# A two-helix minibinder against a cyclin domain-containing protein

An isoleucine on one of the target's helices sat in the middle of this site, ringed by side chains from both helices of the binder. The target was a cyclin domain-containing protein from Lichtheimiaceae, and the binder was an 85-residue minibinder. Nothing was measured at the bench: every structure and every effect on binding was computed.

Target sequence: MGTLQFRQSNLDALLTYAVSNVDSIIQCSPPKKHYQHMLLPSLQSFITTMYSRCHLTPTVLIIALIYLDRLKCKLPSQARGEFDTHYKLFLAAILLASKYIEDHNRLTKSICRAVAPLYGPRELAEMERSFLAIVSVSQIK

Starting design: SLEEKLKKLQKKLMKLLLKENKIFNQIMKMVKKHLAQRIDDEKEEAEADKKFIKRLMKKIRKFDKVGAKVDKTDEKIEKVEEALA

Co-folded model of the target and the binder:
């Protein structure tokens, strides 16, 4: 049993848990015909890539999962998302988690850079504001 | 001898990896338990989250310390392997 395989198993377990939590928040519509040109990776691939590329930590990811669970609990049962709502919710959660734990500029800049082909800074700011409006800032901070 | 040193380092590395994995499993158990808890009162929920994050950070500090020992031991193994090559 190699050192890399042993430690990778721990990370894989955490990332798989994160994907399951994000996937369970809200039912999302499939992409419409007009969005076929916007190819999104699988949610698993997206979250794994963001973790690696942005140098996220288990702390940031777990705090993000708390934010996501609190959002889930506040959503009406009939709430439905668009084809990319899971990706946006994850992004908002890790932005909020990174600001909670500090060094906001490094992680925020890394996240913005990593998603630039898909989402701009203004859209990310809107995601974050919409998220906070639902979960209320007083619940964690 | 270098071969004896390598065997001792490899044994130490395995013990540290098992300890690291145990702490990681404890962290995962803590997280799953916390997220399964439902608290109706918003102020009480926020207080539980703050308390949990403090416990989590303490546990992650222990995880990181063991991880650093894994990394250091692995570096020592690399040096001994180079010397044996």
């Amino acid at each position: 049993m190699g050192t890399l395989q042993f430690r990778q198993s721990n990370l894989d377990a955490l990332l798989t848990y994160a994907v399951s939590n994000v996937d369970s928040i809200i039912q999302c519509s499939p992409p419409k015909k007009h969005y076929q040109h916007m190819l999104l990776p699988s949610l698993q691939s997206f979250i794994t890539t963001m973790y690696s590329r942005c140098h996220l930590t288990p702390t940031v990811l777990i705090i993000a999962l708390i934010y996501l669970d609190r959002l889930k609990c506040k959503l009406p049962s009939q709430a439905r998302g668009e084809f990319d709502t899971h990706y946006k919710l994850f992004l908002a959660a890790i932005l909020l988690a990174s600001k909670y734990i500090e060094d906001h500029n490094r992680l925020t800049k890394s996240i913005c850079r990593a998603v630039a082909p898909l989402y701009g800074p203004r859209e990310l700011a809107e995601m974050e504001r919409s998220f906070l409006a639902i979960v209320s800032v007083s619940q964690i901070k | 001898s270098l071969e004896e040193k390598l065997k001792k380092l490899q044994k130490k590395l395995m013990k540290l990896l098992l300890k690291e994995n145990k702490i990681f499993n404890q962290i995962m158990k803590m997280v799953k338990k916390h997220l399964a808890q439902r608290i109706d009162d918003e102020k009480e929920e926020a207080e539980a989250d703050k308390k949990f994050i403090k416990r989590l950070m303490k546990k992650i500090r222990k995880f990181d310390k063991v991880g650093a020992k894994v990394d250091k031991t692995d570096e020592k193994i690399e040096k001994v392997e180079e010397a044996l090559a």

That isoleucine, Ile66, belonged to a largely nonpolar surface that included Leu14, Tyr17, Ile62 and Ile63. The target's Arg7 lay on one flank, and its Asp69, Arg70 and Lys74 on the other. Each mutant was built on the current lead, initially the starting design, and compared with it.

## The periphery and the patch around Tyr17

The first mutant had alanine in place of Glu82, a residue late in the binder's second helix with no steady target contact. It was expected to equal the current lead in binding and was not adopted. Alanine made no contact either, so the position probably lay outside the interface.

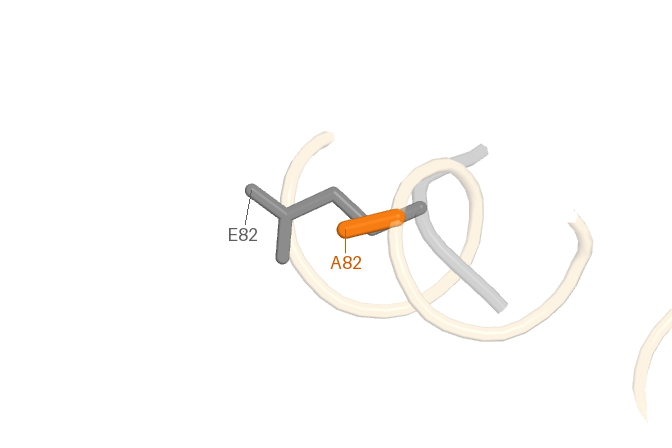
Alanine in place of Glu82, with the old side chain gray and the new one orange; target residues, blue in these close-ups, are too distant to appear. Only one of the repeated predictions is pictured each time, with dashes for its possible hydrogen bonds; the description keeps to bonds found in a majority of the models.

The next mutant combined threonine in place of Leu13 with valine in place of Met28, both in the first helix. Leu13 had grazed the target's Thr3, while Met28 had rested against its Leu14 and Tyr17. The prediction was a much worse binder. Thr13 still brushed Thr3, but Val28 had no steady partner. A short, branched side chain probably could not span methionine's distance, though the two changes were not separated.

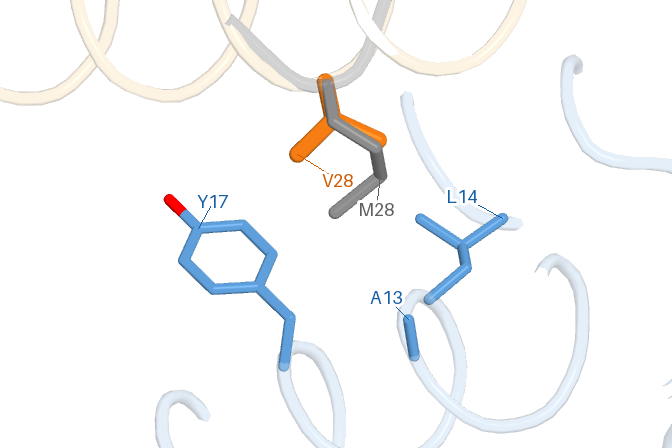
Valine in place of Met28, beside the target's Ala13, Leu14 and Tyr17.

With leucine in place of Glu42, the second helix gave up a residue that had formed a salt bridge with the target's Lys74. Predicted binding stayed about the same, and the lead was kept. Leu42 only skimmed Lys74 and Ser138, but the binder's Glu45 picked up a bridge to Lys74, which may have compensated.

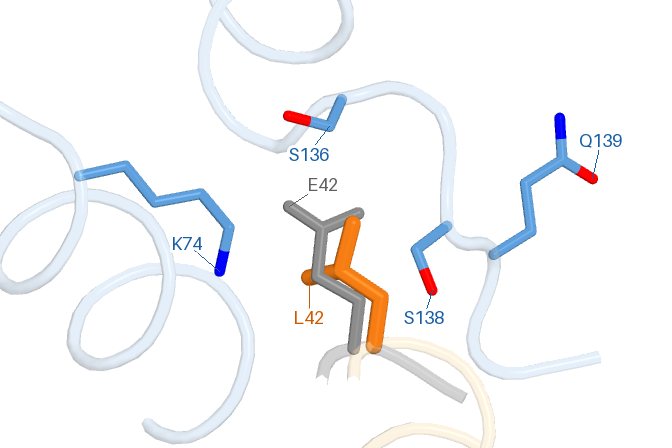
Leucine in place of Glu42, near the target's Lys74, Ser136, Ser138 and Gln139.

Aspartate in place of Glu20 came with tryptophan in place of Lys50. Glu20 had lain against the target's Arg7 in a salt bridge, and Lys50 had just reached its Lys141. The pair was computed to be unfavorable for binding. Asp20 only grazed Arg7 and Asn10, and Trp50 made glancing contact with Tyr100, Ile140 and Lys141. Aspartate kept the charge but was one carbon shorter, so the lost bridge was a plausible cause, though tryptophan may have contributed.

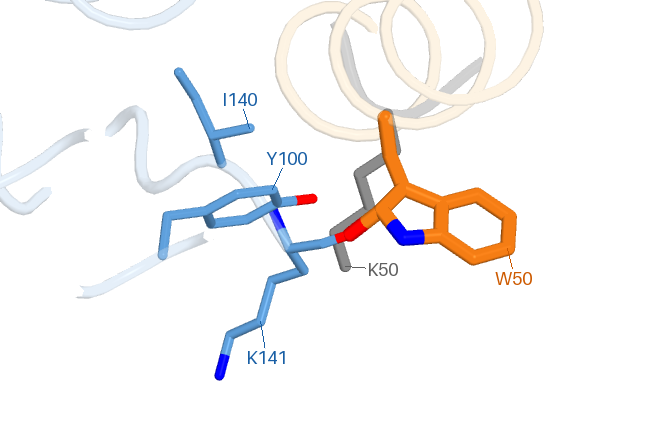
Tryptophan in place of Lys50, near the target's Tyr100, Ile140 and Lys141.

## From Leu14 across to Ile66 and Tyr100

One mutant carried tyrosine in place of both Phe24 and Met28. Phe24 had covered the target's Asn10, Ala13 and Leu14, and Met28 its Leu14 and Tyr17. This variant was expected to fall far short of the current lead. Tyr24 touched Asn10 and hydrogen-bonded to the backbone of Asn10 and Leu14, while Tyr28 retained only Tyr17. Neither ring packed against Leu14, suggesting that the new hydrogen bonds did not repay the lost nonpolar contact.

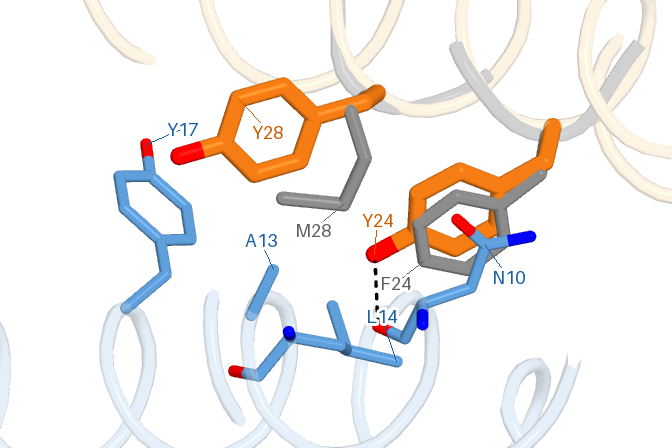
Tyrosine in place of Phe24 and Met28, with the target's Asn10, Ala13, Leu14 and Tyr17.

Glutamine in place of Phe52 altered a second-helix residue that had leaned on the target's Ile66. The result was a much weaker predicted binder. Gln52 found no steady contact and the binder shifted, gaining some contacts but separating its Leu17 from Phe6, its Val31 from Ile62 and its Leu35 from Ile66. The ring had probably helped seat both helices in a way that a polar amide could not.

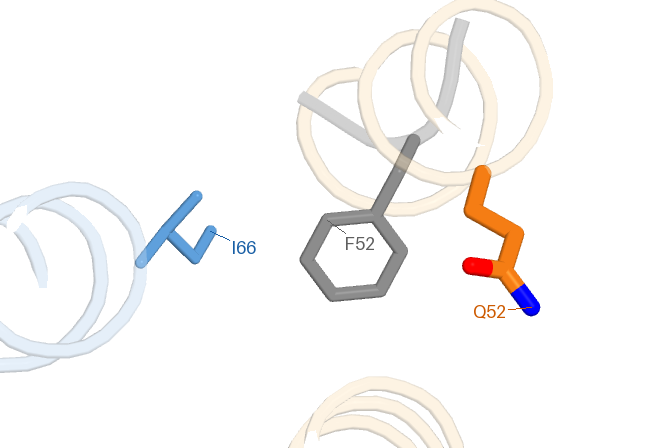
Glutamine in place of Phe52, beside the target's Ile66.

Phenylalanine in place of His34 was paired with histidine in place of Asp71. His34 had touched the target's Ile66, and Asp71 had formed a salt bridge with its Arg7. Modelled binding dropped sharply. Phe34 left Ile66 and only brushed Arg70, while His71, lacking the negative charge, had no steady partner. Either loss could have been responsible.

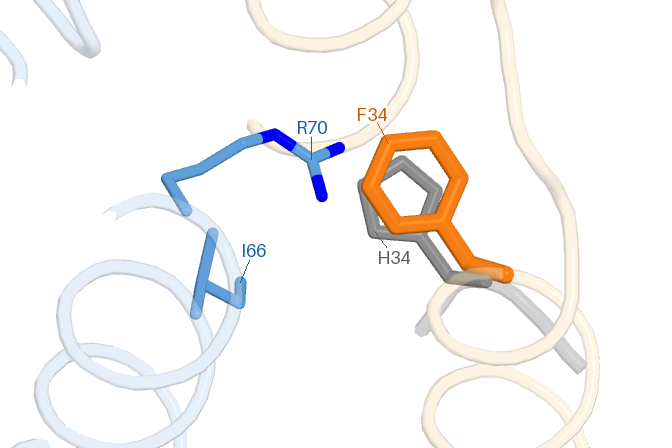
Phenylalanine in place of His34, near the target's Ile66 and Arg70.

Another mutant had valine in place of both Leu18 and Lys50. Leu18 had made no steady target contact, and Lys50 only a marginal one with Lys141. The changes were predicted to be neutral and were not carried forward. Val18 remained out of contact and Val50 just reached the target's Tyr100, so both positions appeared to contribute little.

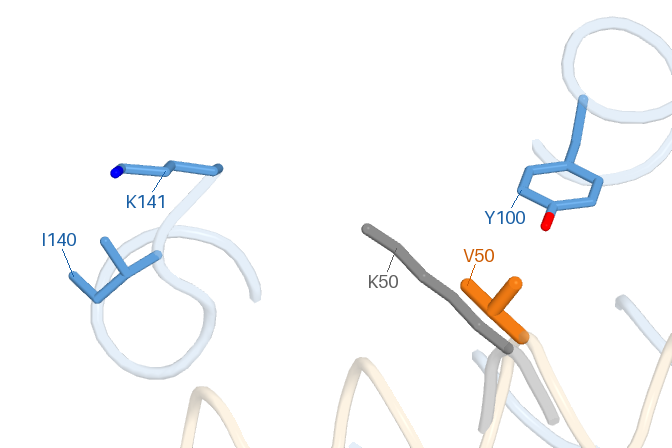
Valine in place of Lys50, near the target's Tyr100, Ile140 and Lys141.

## The first helix, between Asp69 and Arg7

Threonine in place of Leu35 changed a side chain nestled among the target's Tyr17, Leu65, Ile66 and Asp69. The mutant was expected to bind far less well than the current lead. Thr35 kept only Asp69, and the binder's Val31 and Glu42 lost Ile62 and Lys74, respectively. Threonine was probably too short and polar to fill this mostly hydrophobic hollow.

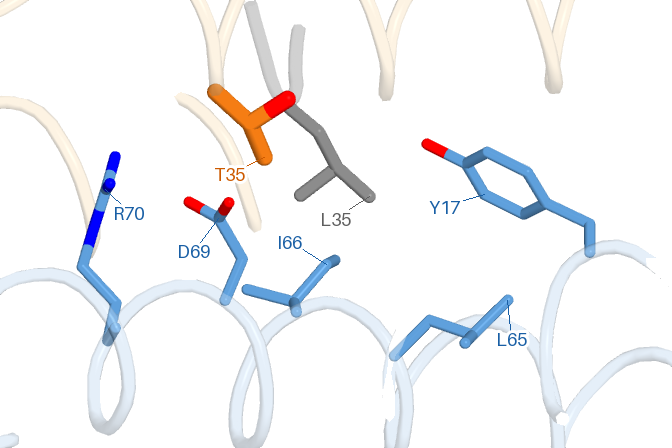
Threonine in place of Leu35, among the target's Tyr17, Leu65, Ile66, Asp69 and Arg70.

Lysine in place of Glu20 and arginine in place of Leu35 then put positive charges at the bridge to the target's Arg7 and in that same hollow. The prediction was a far worse binder. No reliable bound arrangement emerged, so contacts could not be assigned. Lysine might have repelled Arg7, and arginine might have fitted poorly among nonpolar groups despite the nearby Asp69.

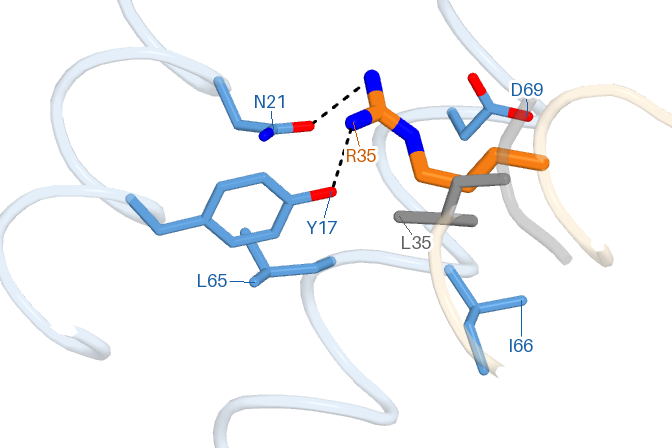
Arginine in place of Leu35, with the target's Tyr17, Asn21, Leu65, Ile66 and Asp69.

Arginine in place of Phe24 was combined with alanine in place of Asp74. Phe24 had sat on the target's Asn10, Ala13 and Leu14, whereas Asp74 had grazed its Thr3. Computed binding fell steeply, and again the binder could not be placed with confidence. Burying a charge on an uncharged patch seemed a likely cost, although alanine's share was unknown.

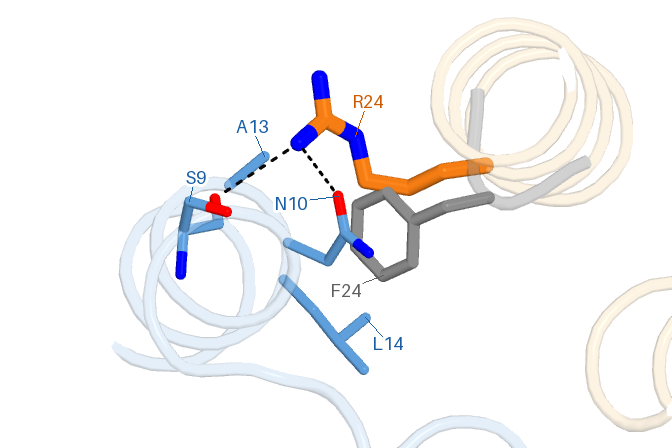
Arginine in place of Phe24, near the target's Ser9, Asn10, Ala13 and Leu14.

Methionine in place of Phe24 addressed the same patch of Asn10, Ala13 and Leu14, with no accompanying change. It was predicted to be favorable for binding, and this mutant became the current lead. Met24 packed only against the target's Asn10, so the contacts did not explain the gain. A flexible, nonpolar chain may simply have fitted more easily than a rigid ring.

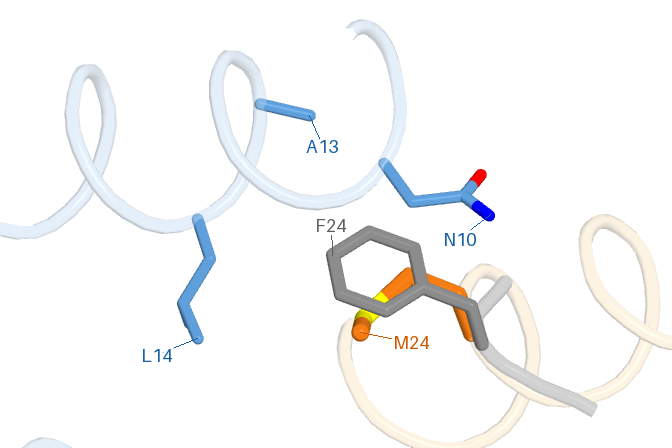
Methionine in place of Phe24, beside the target's Asn10, Ala13 and Leu14.

## The helix bearing Pro58, Ile62 and Ile66

On the Met24 lead, valine in place of Ile60 shortened a side chain that had rested on the target's Pro58 and Thr59. The variant was expected to match the current lead and was set aside. Val60 only skimmed those residues, while the binder's Val31 reached Tyr17 and its Lys50 engaged Lys141. Close packing at position 60 seemed dispensable.

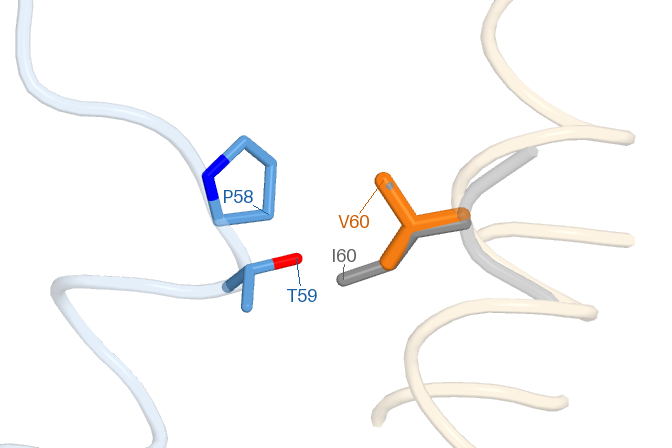
Valine in place of Ile60, beside the target's Pro58 and Thr59.

Leucine in place of Phe52 exchanged the ring on the target's Ile66 for an aliphatic group. This gave a much poorer predicted binder. Leu52 hardly reached Ile66, and although the binder's Asp49 now touched that residue, its Leu56 lost Ile62. Taken with the glutamine mutant, this suggested that the position needed phenylalanine's size and shape as well as its hydrophobicity.

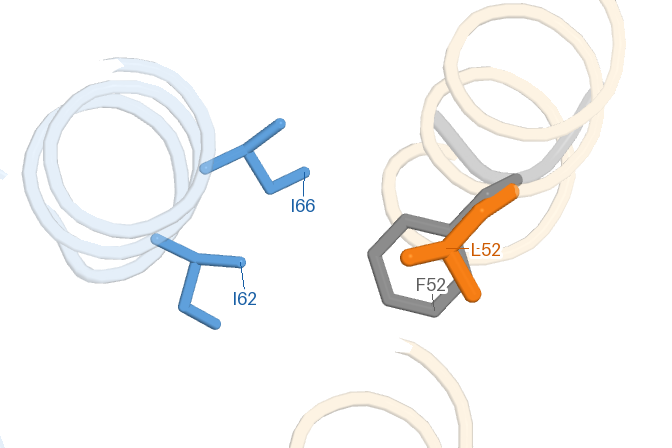
Leucine in place of Phe52, near the target's Ile62 and Ile66.

Alanine in place of Val31, which had touched the target's Ile62, was tried together with valine in place of Ile60, the residue over Pro58 and Thr59. Predicted binding went up, and both changes entered the current lead. Ala31 still touched Ile62, and Val60 again made only light contact. The binder's Met24 gained Leu14, its Met28 gained Ala13, and its Phe52 gained Ile62. Since Val60 alone had been neutral, the benefit probably came from Ala31 or the combination, perhaps because less bulk let the helices settle closer to the target.

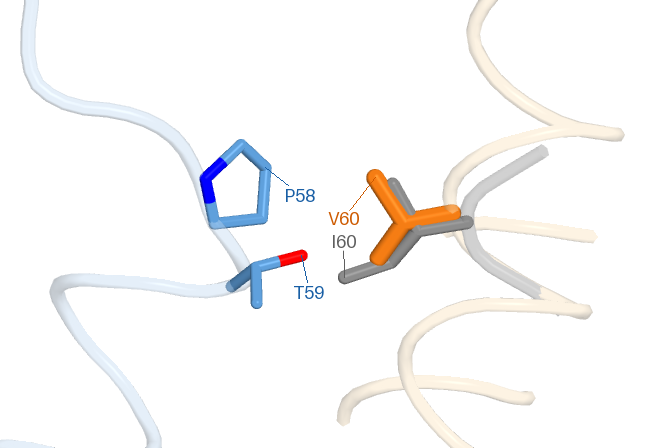
Valine in place of Ile60, with the target's Pro58 and Thr59.

## Contacts with Tyr100, Arg7, Tyr17 and Thr3

Leucine in place of Ile53 accompanied glutamate in place of Asp71. Ile53 had contacted the target's Ile63, Ile66 and Tyr100, and Asp71 had bridged to its Arg7. The pair was modelled as unfavorable for binding. Leu53 lost Ile66, and although Glu71 kept the bridge, the backbone of the binder's Gly67 lost its hydrogen bond to Arg7. Either the altered branching or the longer acid could have disturbed the fit.

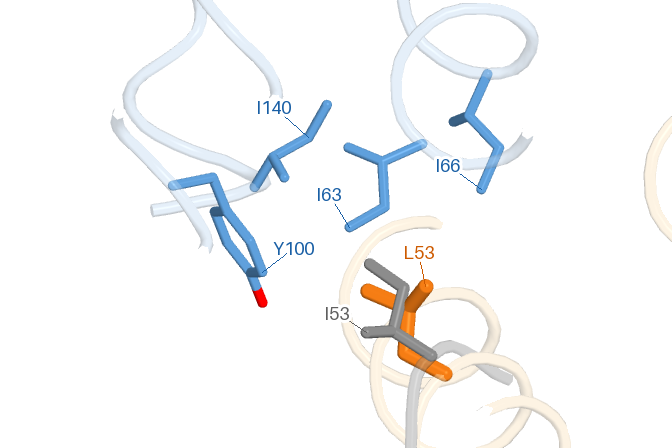
Leucine in place of Ile53, among the target's Ile63, Ile66, Tyr100 and Ile140.

Tyrosine in place of Lys32 was joined by glycine in place of Asp74. Lys32 had lain along the target's Tyr17, and in this lead Asp74 hydrogen-bonded to its Thr3. The mutant was expected to fall well below the current lead. Tyr32 kept the Tyr17 contact, but Gly74 had no steady partner. Glycine removed a hydrogen bond and may have loosened the helix, though the tyrosine could not be cleared.

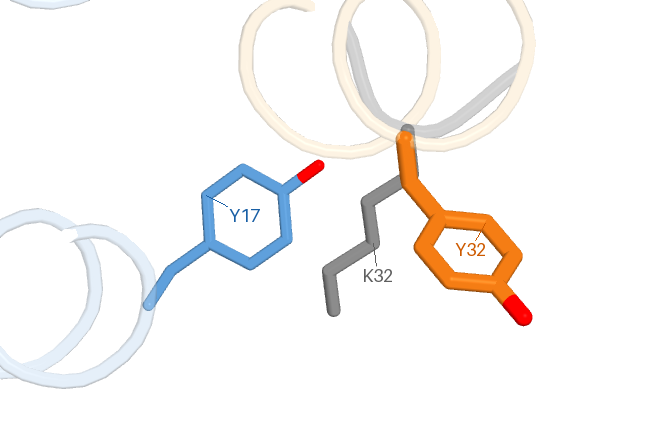
Tyrosine in place of Lys32, beside the target's Tyr17.

## The whole interface

The best design carried methionine in place of Phe24, alanine in place of Val31 and valine in place of Ile60. It was predicted to bind far better than the starting design, with a confidently modelled interface.

Final design: SLEEKLKKLQKKLMKLLLKENKIMNQIMKMAKKHLAQRIDDEKEEAEADKKFIKRLMKKVRKFDKVGAKVDKTDEKIEKVEEALA

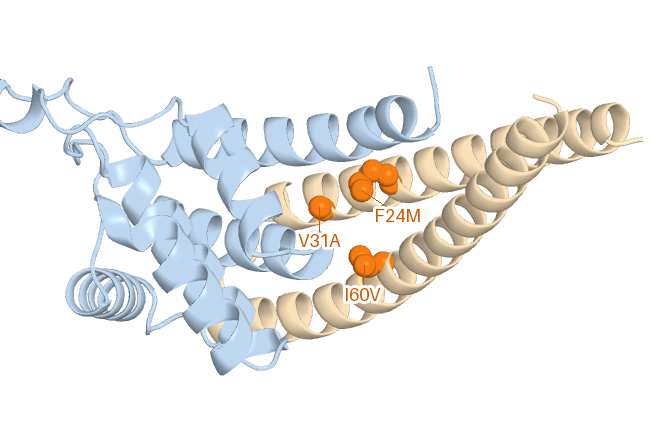
The final complex, with the target pale blue, the binder pale orange and the side chains that differ from the start as orange spheres.

The predictions favored a closely fitted nonpolar core. Its clearest requirements were the binder's Phe52, against the target's Ile62 and Ile66, and Leu35, in the hollow between Tyr17 and Ile66. Flexible methionine suited position 24, over Asn10 and Leu14, and small alanine suited position 31, against Ile62, at least alongside Val60. Evidence from paired changes also supported keeping the binder's Met28, His34 and Ile53.

At the rim, the predictions favored the binder's Glu20 and Asp71 facing Arg7, and its Asp74 facing Thr3, though none was changed alone. Positions 18, 42, 50, 60 and 82 each tolerated a substitution. The choices to avoid were a smaller or polar residue at 52, a short polar one at 35 and, less certainly, tyrosines at 24 and 28 together, valine at 28, or positive charges in the core or opposite the target's Arg7.